# A nanobody against a mycothiol-dependent isomerase domain: reading the interface one replacement at a time

The target is a mycothiol-dependent maleylpyruvate isomerase metal-binding domain-containing protein from Actinomycetota; the sequence shown may be one domain of it. The binder is a nanobody, a single antibody domain that reaches its target mainly through three loops, CDR1, CDR2 and CDR3.

Target sequence: MKPADHIAALRRDTARIANAVQHRLDRAVPSCPGWQVADLVWHVSIVHMFWRMVASNAIAGPDTWSEPHRRHGDDLVPWFCEGAELTATVLESLAPNATAWTWGRRNTVDFIQRRVAQETAVHCWDALNAMGCNEPVEQALAVDGVDEFLDEVLPGLCQDLGGLVQTICLRANDSGDNWTIRVEDGSSHLTRACVRADATVTATASDLLLLLWGRCSPDQVQVDGDLAALQRFLTRANF
Starting nanobody sequence: QVQLQESGGGLVQAGGSLRLSCAASGNIHSIFETGWYRQAPGKEREFVAAITIYGYRFYADSVKGRFTISRDNAKNTVYLQMNSLKPEDTAVYYCASSFGSYWGQGTQVTVSS

Modelled complex:
């Protein structure tokens, strides 16, 4: 996906969250245990604010961040919508290759554009799921999200000692995309193909994305091979 | 509503080591990062180290190469391994999460010459 596609997805999913959560702020979010919808909307608002400030160089990173005063009740959704549009406008105005602090291996604005769109998409799914709407994440965005997780997120998760040696294949049966990830010695190696693996997971791109983010369990997808290897891998990925 | 509990502080000779622990409980799904801050008597609280939920690590220049932050996801616990301790490292060490939204009570580290 291109940077413009990420910004379009951010605006779309922000609007979907806002429409879904109106007058339902006290409802539980099953995919985020212990959260009400107000907590979800607040969290996404804070994520949007943090990244627009980092991308615009208003702050250098998390050590100079100060959390704003939490909004409640009738103030929350309007504040979320205003902040989300400001974030989209700021990110859209910046060159994708411009330097910006990130927590990842790439310190560029396009990392942030992608990360914000992807986090908003998963939390959009959380909000809709809380309303009884089990809509999949849009296929192209889900494929990009699986790719982002394996390429940008997983390498950080593998830095801790004691990681297992695992090879996992993910097969998106709706898009035809395949990933094989090898975790070894605190590192990961990604191949964008289906190769020999300890376990192979077959599902839609949306379900693969949700699996990686802990929103669904291995019991809900087709698993061939060593289920225990997959479960150990997911424990590392999901927190 | 996240609770953070520090442990592992104490008295140590210069050049020694300590490992601090920060156990998280409550609504831990809201945690984006966990970090360590310290406050010496008469000084402002300063950043020491942080680890994101994705495992990326950040350190203050004064502790780089001596301190290592790590995480055990199974225990919801973040560690600060402090090596080559100096008297200047003497402080109350605080664990904090979610961009400073949650703070622990602090644990005293004292480094004697």
């Amino acid at each position: 996906m291109k940077p413009a596609d990420h910004i379009a997805a951010l605006r779309r999913d922000t609007a979907r969250i806002a429409n879904a959560v109106q007058h339902r702020l006290d409802r539980a979010v099953p995919s985020c245990p212990g959260w009400q919808v107000a907590d979800l909307v607040w969290h996404v608002s804070i994520v949007h604010m943090f990244w627009r400030m980092v991308a615009s160089n208003a702050i250098a990173g998390p050590d100079t961040w100060s959390e704003p005063h939490r909004r409640h009740g009738d103030d929350l959704v309007p504040w979320f919508c205003e902040g989300a549009e400001l974030t989209a406008t700021v990110l859209e105005s910046l060159a994708p290759n411009a330097t910006a602090w990130t927590w990842g291996r790439r310190n560029t604005v396009d990392f942030i554009q992608r990360r914000v769109a992807q986090e908003t998409a998963v939390h959009c799914w959380d909000a809709l799921n809380a309303m009884g709407c089990n809509e999949p994440v849009e296929q192209a965005l889900a494929v990009d999200g699986v790719d982002e997780f394996l390429d940008e997120v997983l390498p950080g998760l593998c830095q801790d000692l004691g990681g297992l040696v695992q090879t996992i294949c993910l097969r998106a049966n709706d898009s035809g995309d395949n990933w094989t990830i090898r975790v070894e010695d605190g590192s990961s190696h990604l191949t964008r193909a289906c190769v020999r693996a300890d376990a192979t997971v077959t599902a839609t791109a949306s379900d693969l994305l949700l699996l990686l983010w802990g929103r669904c369990s291995p019991d809900q997808v087709q698993v061939d091979g060593d289920l225990a290897a997959l479960q150990r891998f997911l424990t590392r990925a999901n927190f | 509503q996240v609770q953070l509990q520090e442990s592992g502080g104490g008295l140590v000779q210069a050049g020694g080591s300590l490992r601090l622990s920060c156990a998280a409980s409550g609504n831990i799904h809201s945690i984006f990062e966990t970090g360590w801050y310290r406050q010496a008597p008469g000084k402002e609280r300063e950043f020491v180290a942080a680890i994101t939920i994705y495992g990326y690590r950040f350190y203050a220049d004064s502790v780089k190469g001596r301190f290592t932050i790590s995480r055990d996801n199974a225990k919801n616990t973040v560690y600060l391994q402090m090596n080559s301790l100096k008297p200047e490292d003497t402080a109350v060490y605080y664990c904090a999460s979610s961009f400073g939204s949650y703070w622990g009570q602090g644990t005293q580290v004292t480094v004697s010459s």

Residue numbers run sequentially along each chain as shown, not by an antibody numbering scheme. Nothing here is measured in a laboratory: structures and binding effects alike are computed.

## The site on the target

The patch is built from helices and loops. The target's loops bring aromatic residues, Trp35, Trp65, Trp101, Trp103 and Phe239, along with acidic Asp63 and Glu67. Its helices add Phe50, Glu152, Val153, Pro155, Gly156, Leu157, Asp160 and Trp213. So the surface is greasy and aromatic, with negative charges set into it. As each replacement comes up, ask what that mixture would make of it.

## The tips of CDR1 and CDR3

Trial 1 replaces Ile28Thr in CDR1 of the starting nanobody. Predicted binding is about the same, and the starting design remains the working design. Threonine is smaller and more polar than isoleucine, but the model finds no dependable placement on the target with either residue. There are no contacts here to explain the result.

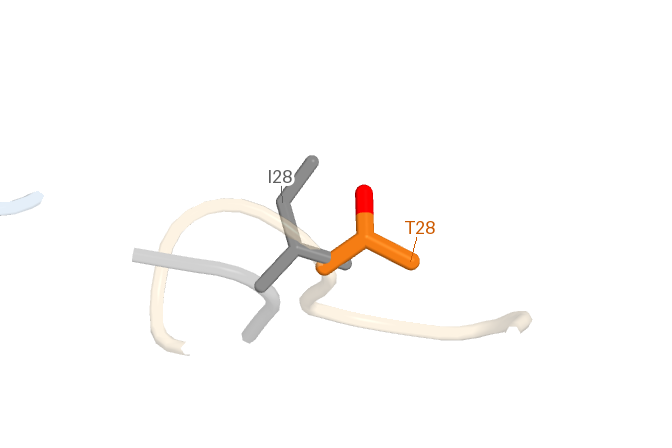
Close-up of Ile28Thr, with the old side chain in gray and the new one in orange; no target residue is close enough to be drawn. Only one of the repeated predictions is pictured each time, with dashes for its possible hydrogen bonds; some don't hold up in repeat predictions, and the text doesn't count them.

Trial 2 replaces Ser98Asn in CDR3. The modelled interaction gets stronger, and Asn98 is carried forward. The starting design offers no reliable contacts for comparison, but Asn98 now lightly touches the target's Trp65 and Glu67. A plausible reason is that asparagine's longer polar side chain suits a spot beside an acid.

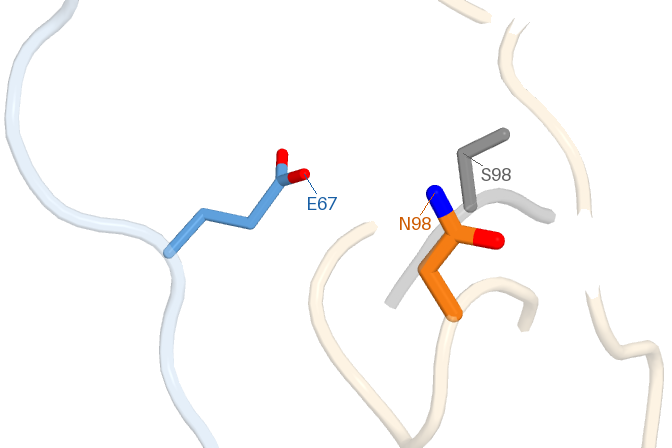
Close-up of Ser98Asn, with the target's Glu67 drawn.

Trial 3 replaces His29Phe in CDR1. It comes out behind in the prediction, so His29 stays. In the working design, the His29 side chain hydrogen-bonds to the backbone of the target's Pro33 and rests against Trp35. Phenylalanine's side chain cannot form that hydrogen bond, which may be part of the reason. The variant has no dependable pose in which to look for new contacts.

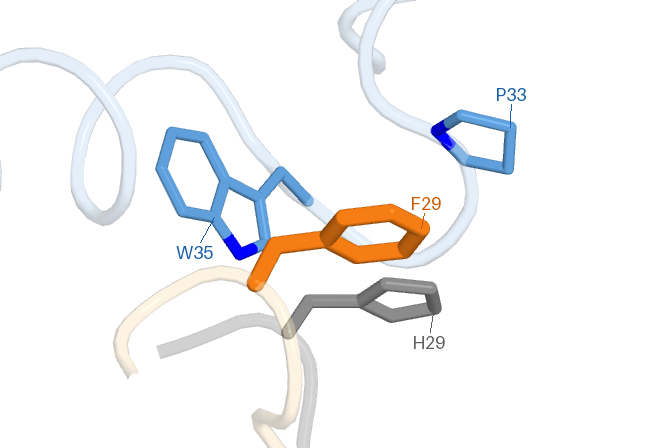
Close-up of His29Phe, with the target's Pro33 and Trp35 drawn.

Trial 4 replaces Phe99Leu in CDR3. Predicted binding is far weaker, and Phe99 stays. Its ring sits among the target's Phe50, Pro62, Trp65 and Trp101, a strikingly aromatic setting. Leucine is still greasy but smaller and without a ring, so it probably fills this site less well.

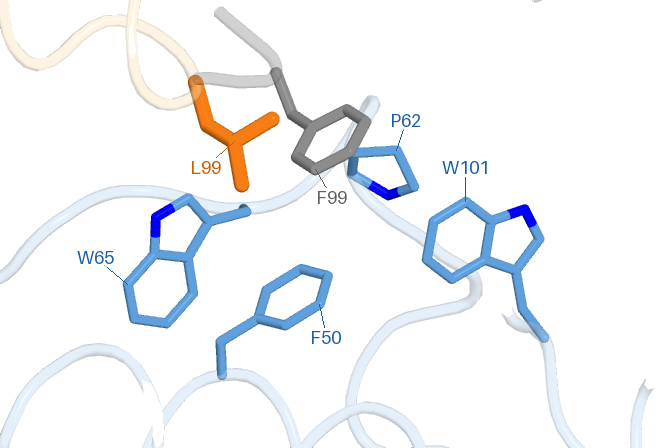
Close-up of Phe99Leu, with the target's Phe50, Pro62, Trp65 and Trp101 drawn.

Trial 5 returns to position 98 with Asn98Asp. The replacement is predicted to impair binding, and the working design keeps its asparagine. The two side chains are nearly the same size, but aspartate is negatively charged. Asn98 lies close to the target's Glu67, also negative, so repulsion is the likely problem.

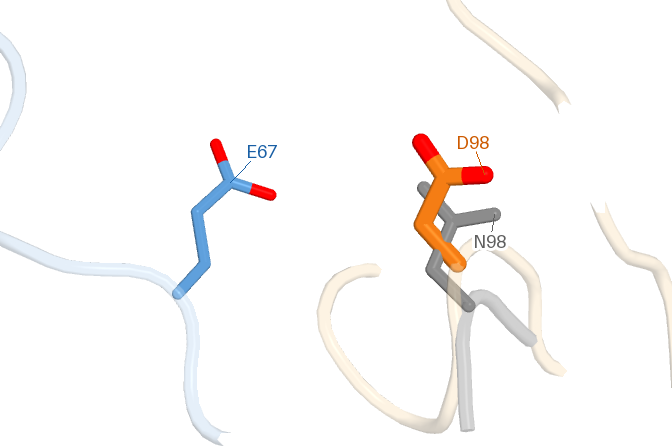
Close-up of Asn98Asp, with the target's Glu67 drawn.

## CDR2 and its neighbors

Trial 6 replaces Ile53Leu in CDR2. The modelled interaction gets weaker, and Ile53 stays. Locally this is a surprise: Ile53 only grazes the target's Leu157 and Phe239, whereas Leu53 settles against Phe239. Elsewhere, the binder's Ser30, Phe32 and Phe47 gain contacts with the target's Trp35, His43 and Asp63. But His29 loses its contacts with Pro33 and Trp35, and Tyr102 loses a hydrogen bond to Glu67. Those losses may outweigh the gains.

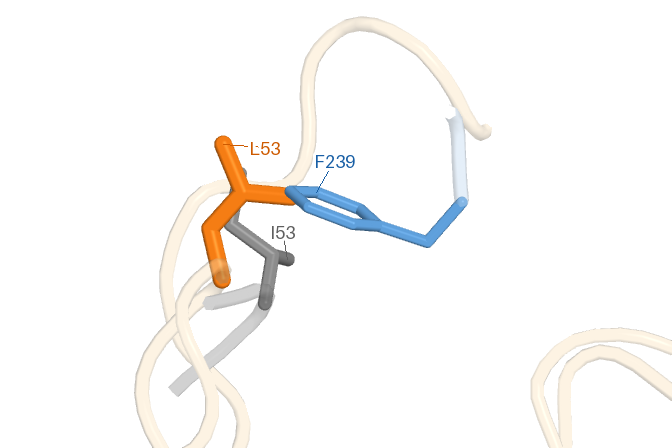
Close-up of Ile53Leu, with the target's Phe239 drawn.

Trial 7 makes two replacements, Tyr56Phe in CDR2 and Ser101His in CDR3. Together they are predicted to diminish binding, and neither is kept. Tyr56 lies against the target's Trp103, Glu152 and Gly156, and its side chain hydrogen-bonds to the backbone of Glu152. Phenylalanine has no hydroxyl with which to do that. Ser101 sits against the target's Glu67, where histidine is much bulkier. Either change could be responsible, and this trial cannot separate them.

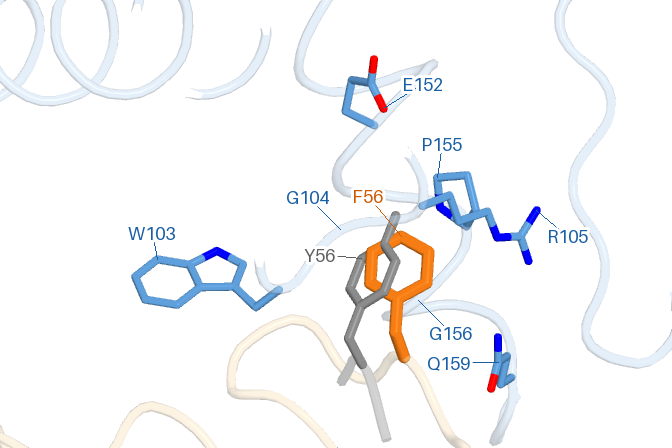
Close-up of Tyr56Phe, with the target's Trp103, Gly104, Arg105, Glu152, Pro155, Gly156 and Gln159 drawn.

Trial 8 replaces Tyr102Phe in CDR3. Predicted binding is weaker, and Tyr102 stays. The tyrosine hydrogen-bonds to the target's Glu67. Phenylalanine keeps the ring but drops the hydroxyl, so the loss of that bond is the simplest explanation.

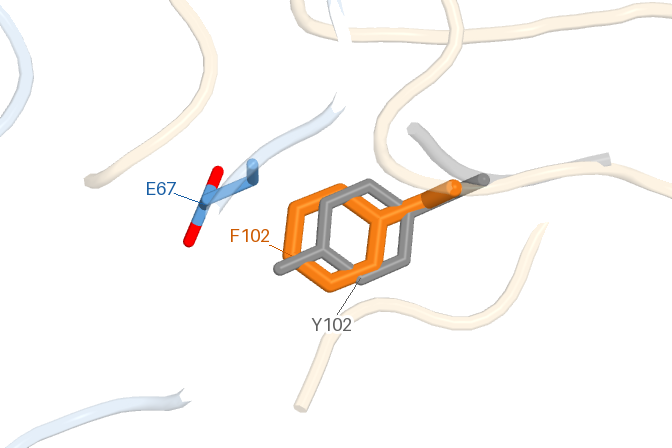
Close-up of Tyr102Phe, with the target's Glu67 drawn.

Trial 9 pairs Gly55Tyr with Arg57Glu, both in CDR2. The pair comes out far behind in the prediction, and the working design is unchanged. Gly55 skims the target's Gly156, Leu157, Gln159 and Asp160, while Arg57 forms a salt bridge with Asp160. Glutamate would set negative against negative there, a likely source of harm. Still, tyrosine is a large addition where glycine had no side chain, and the two effects are not isolated.

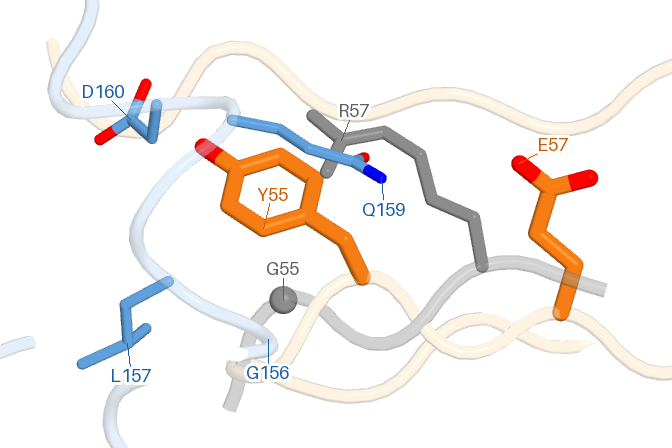
Close-up of Gly55Tyr and Arg57Glu, with the target's Gly156, Leu157, Gln159 and Asp160 drawn.

Trial 10 replaces Tyr54Asp, again in CDR2. The modelled interaction gets much weaker, and Tyr54 stays. This tyrosine nestles among the target's Trp103, Val153, Trp213 and Phe239, and its backbone hydrogen-bonds to the backbone of Leu157. Aspartate is small and charged, a poor substitute for a ring in such greasy company.

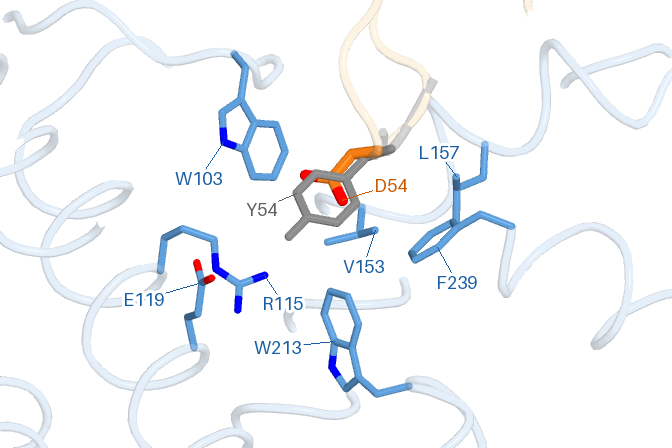
Close-up of Tyr54Asp, the variant laid onto the earlier design's pose, with the target's Trp103, Arg115, Glu119, Val153, Leu157, Trp213 and Phe239 drawn.

Trial 11 replaces Thr52Arg, also in CDR2. It is predicted to impair binding, and Thr52 stays. Threonine rests against the target's Trp103. Arginine is long and positively charged, and that charge may fit badly against the largely greasy surface here.

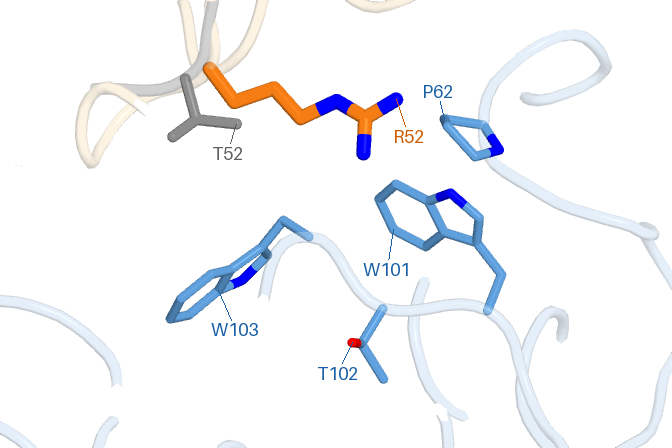
Close-up of Thr52Arg, with the target's Pro62, Trp101, Thr102 and Trp103 drawn.

## CDR3 against the aromatic and acidic patch

Trial 12 replaces Ser101Asp in CDR3, this time on its own. Predicted binding is far weaker, and Ser101 stays. The serine lies against the target's Glu67. Aspartate brings a second negative charge up to that acid, so repulsion is again the likely cause, as it seemed to be at position 98.

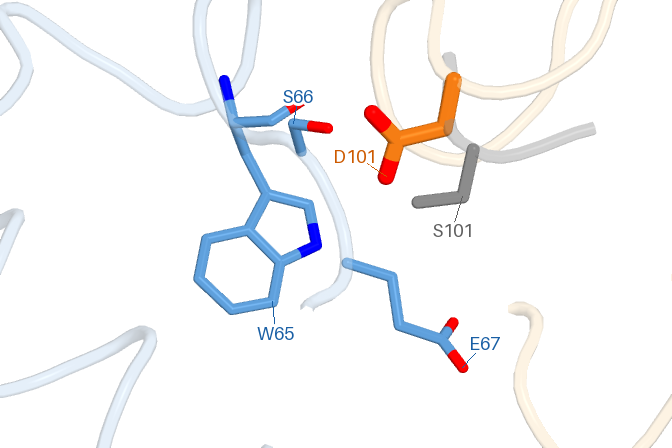
Close-up of Ser101Asp, with the target's Trp65, Ser66 and Glu67 drawn.

Trial 13 combines Tyr54Arg in CDR2 with Phe99Thr in CDR3. The double replacement is predicted to diminish binding greatly, and both original residues stay. Each change removes an aromatic ring from an aromatic part of the target: Tyr54 from beside Trp103, Val153, Trp213 and Phe239, and Phe99 from beside Phe50, Pro62, Trp65 and Trp101. That fits the earlier single replacements at both positions, though this trial cannot divide the blame.

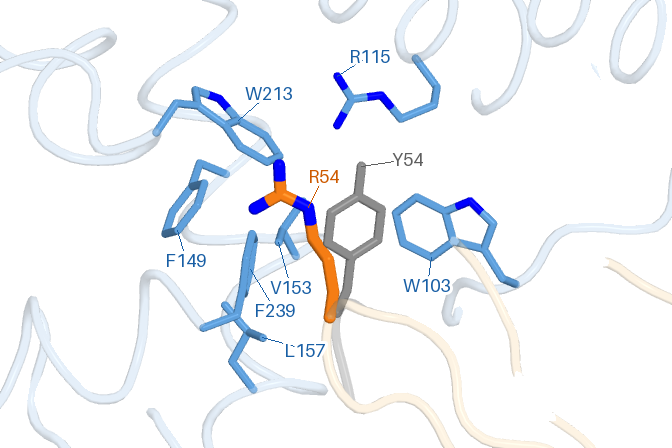
Close-up of Tyr54Arg, the variant laid onto the earlier design's pose, with the target's Trp103, Arg115, Phe149, Val153, Leu157, Trp213 and Phe239 drawn.

Trial 14 replaces Phe99Trp in CDR3. It is predicted to boost binding by a large margin, and Trp99 joins the working design. Trp99 keeps the contacts with the target's Phe50, Pro62 and Trp101, though the one with Trp65 is no longer seen. Elsewhere, Tyr56 gains a hydrogen bond to the backbone of Gly156 and Asn98 gains one to Glu67, while His29 loses its bond to the backbone of Pro33. The larger aromatic surface of tryptophan probably suits this site better.

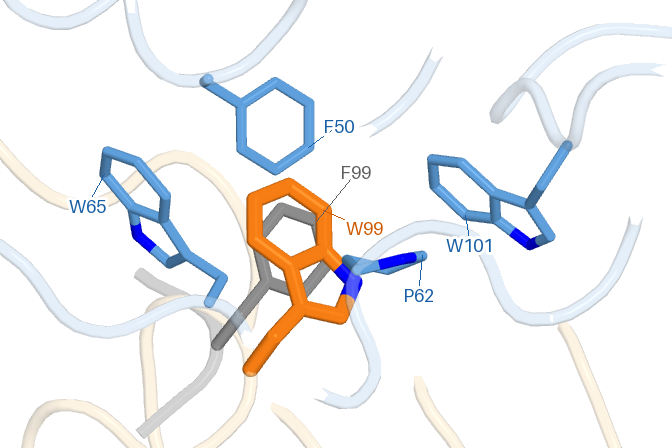
Close-up of Phe99Trp, with the target's Phe50, Pro62, Trp65 and Trp101 drawn.

## CDR1 again, then CDR2 with CDR3

Trial 15 tries His29Phe once more, now alongside Trp99. Predicted binding is far weaker, and His29 stays. By this stage His29 only brushes the target's Trp35, so a lost hydrogen bond to Pro33 cannot be the reason here. Phe29 even gains contact with Pro33 and Trp35. Other binder residues shift: Ile53, Phe58 and Ser101 gain contacts, while Tyr56 loses Pro155, Asn98 its bond to Glu67, and Tyr102 its contact with Glu67. These mixed changes do not clearly explain so large a drop.

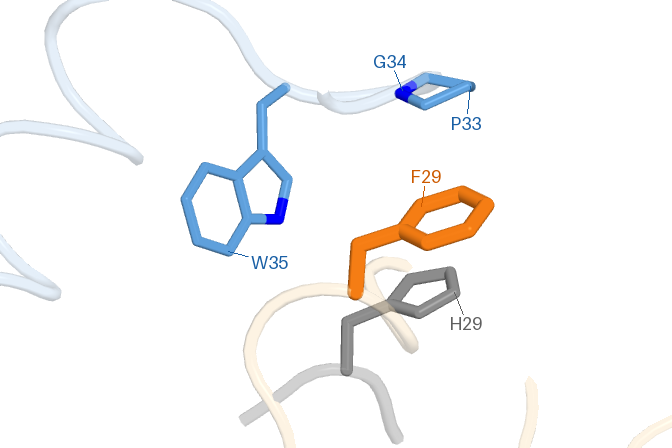
Close-up of His29Phe in the design carrying Trp99, with the target's Pro33, Gly34 and Trp35 drawn.

Trial 16 joins Thr52Ile in CDR2 with Gly100Ser in CDR3. The pair comes out ahead in the prediction, and both are carried forward. Ile52 keeps threonine's contact with the target's Trp103. Gly100 has no steady contact, but Ser100 lies against Thr64, its side chain hydrogen-bonds to the backbone of Asp63, and its backbone pairs with that of Trp65. Nearby, Tyr37 gains a hydrogen bond to Asp63, Ile53 meets Phe239, and Trp99 reaches Asp63. Serine's new polar contacts are a plausible source of the gain, but isoleucine's share is unknown.

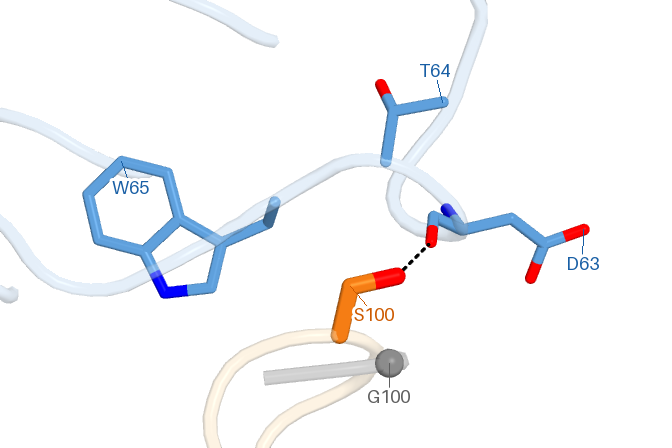
Close-up of Gly100Ser, with the target's Asp63, Thr64 and Trp65 drawn.

## What this target wants from a binder

The best design overall is the one that leaves the last trial, carrying Thr52Ile, Ser98Asn, Phe99Trp and Gly100Ser. Its predicted binding is far stronger than the starting nanobody's, and its modelled interface is confident.

Final nanobody sequence: QVQLQESGGGLVQAGGSLRLSCAASGNIHSIFETGWYRQAPGKEREFVAAIIIYGYRFYADSVKGRFTISRDNAKNTVYLQMNSLKPEDTAVYYCASNWSSYWGQGTQVTVSS

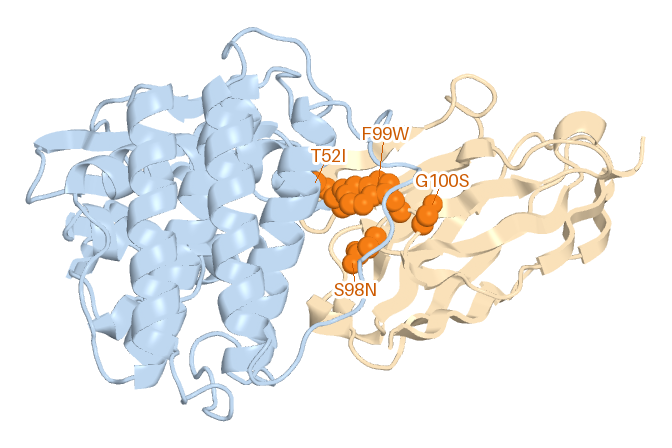
The whole final complex, target in pale blue and binder in pale orange, with the side chains that differ from the start shown as orange spheres.

The predictions favor large aromatic side chains at two binder positions above all. Position 99 faces the target's Phe50, Pro62 and Trp101, and there tryptophan beats phenylalanine, while leucine does badly. Position 54 faces Trp103, Val153 and Trp213, and tyrosine should stay.

Around the target's Glu67, they favor neutral polar groups and disfavor added negative charge. Asparagine suits position 98, serine suits 101, and tyrosine with its hydroxyl suits 102. Aspartate is predicted to hurt at both 98 and 101. Serine at 100 looks promising beside Asp63 and Thr64, though it was tried only together with Ile52.

In CDR2, position 52 tolerates isoleucine against Trp103 but not arginine, and isoleucine is preferred to leucine at 53. Arg57 pairs with the target's Asp160, and keeping that positive charge is sensible, as is keeping Gly55 and Tyr56, though none of these three was tested alone. In CDR1, His29 is worth keeping over phenylalanine, for reasons the contacts leave open.

In short, the predictions favor broad rings for the aromatic surface, neutral polar groups near Glu67, and a positive charge facing Asp160.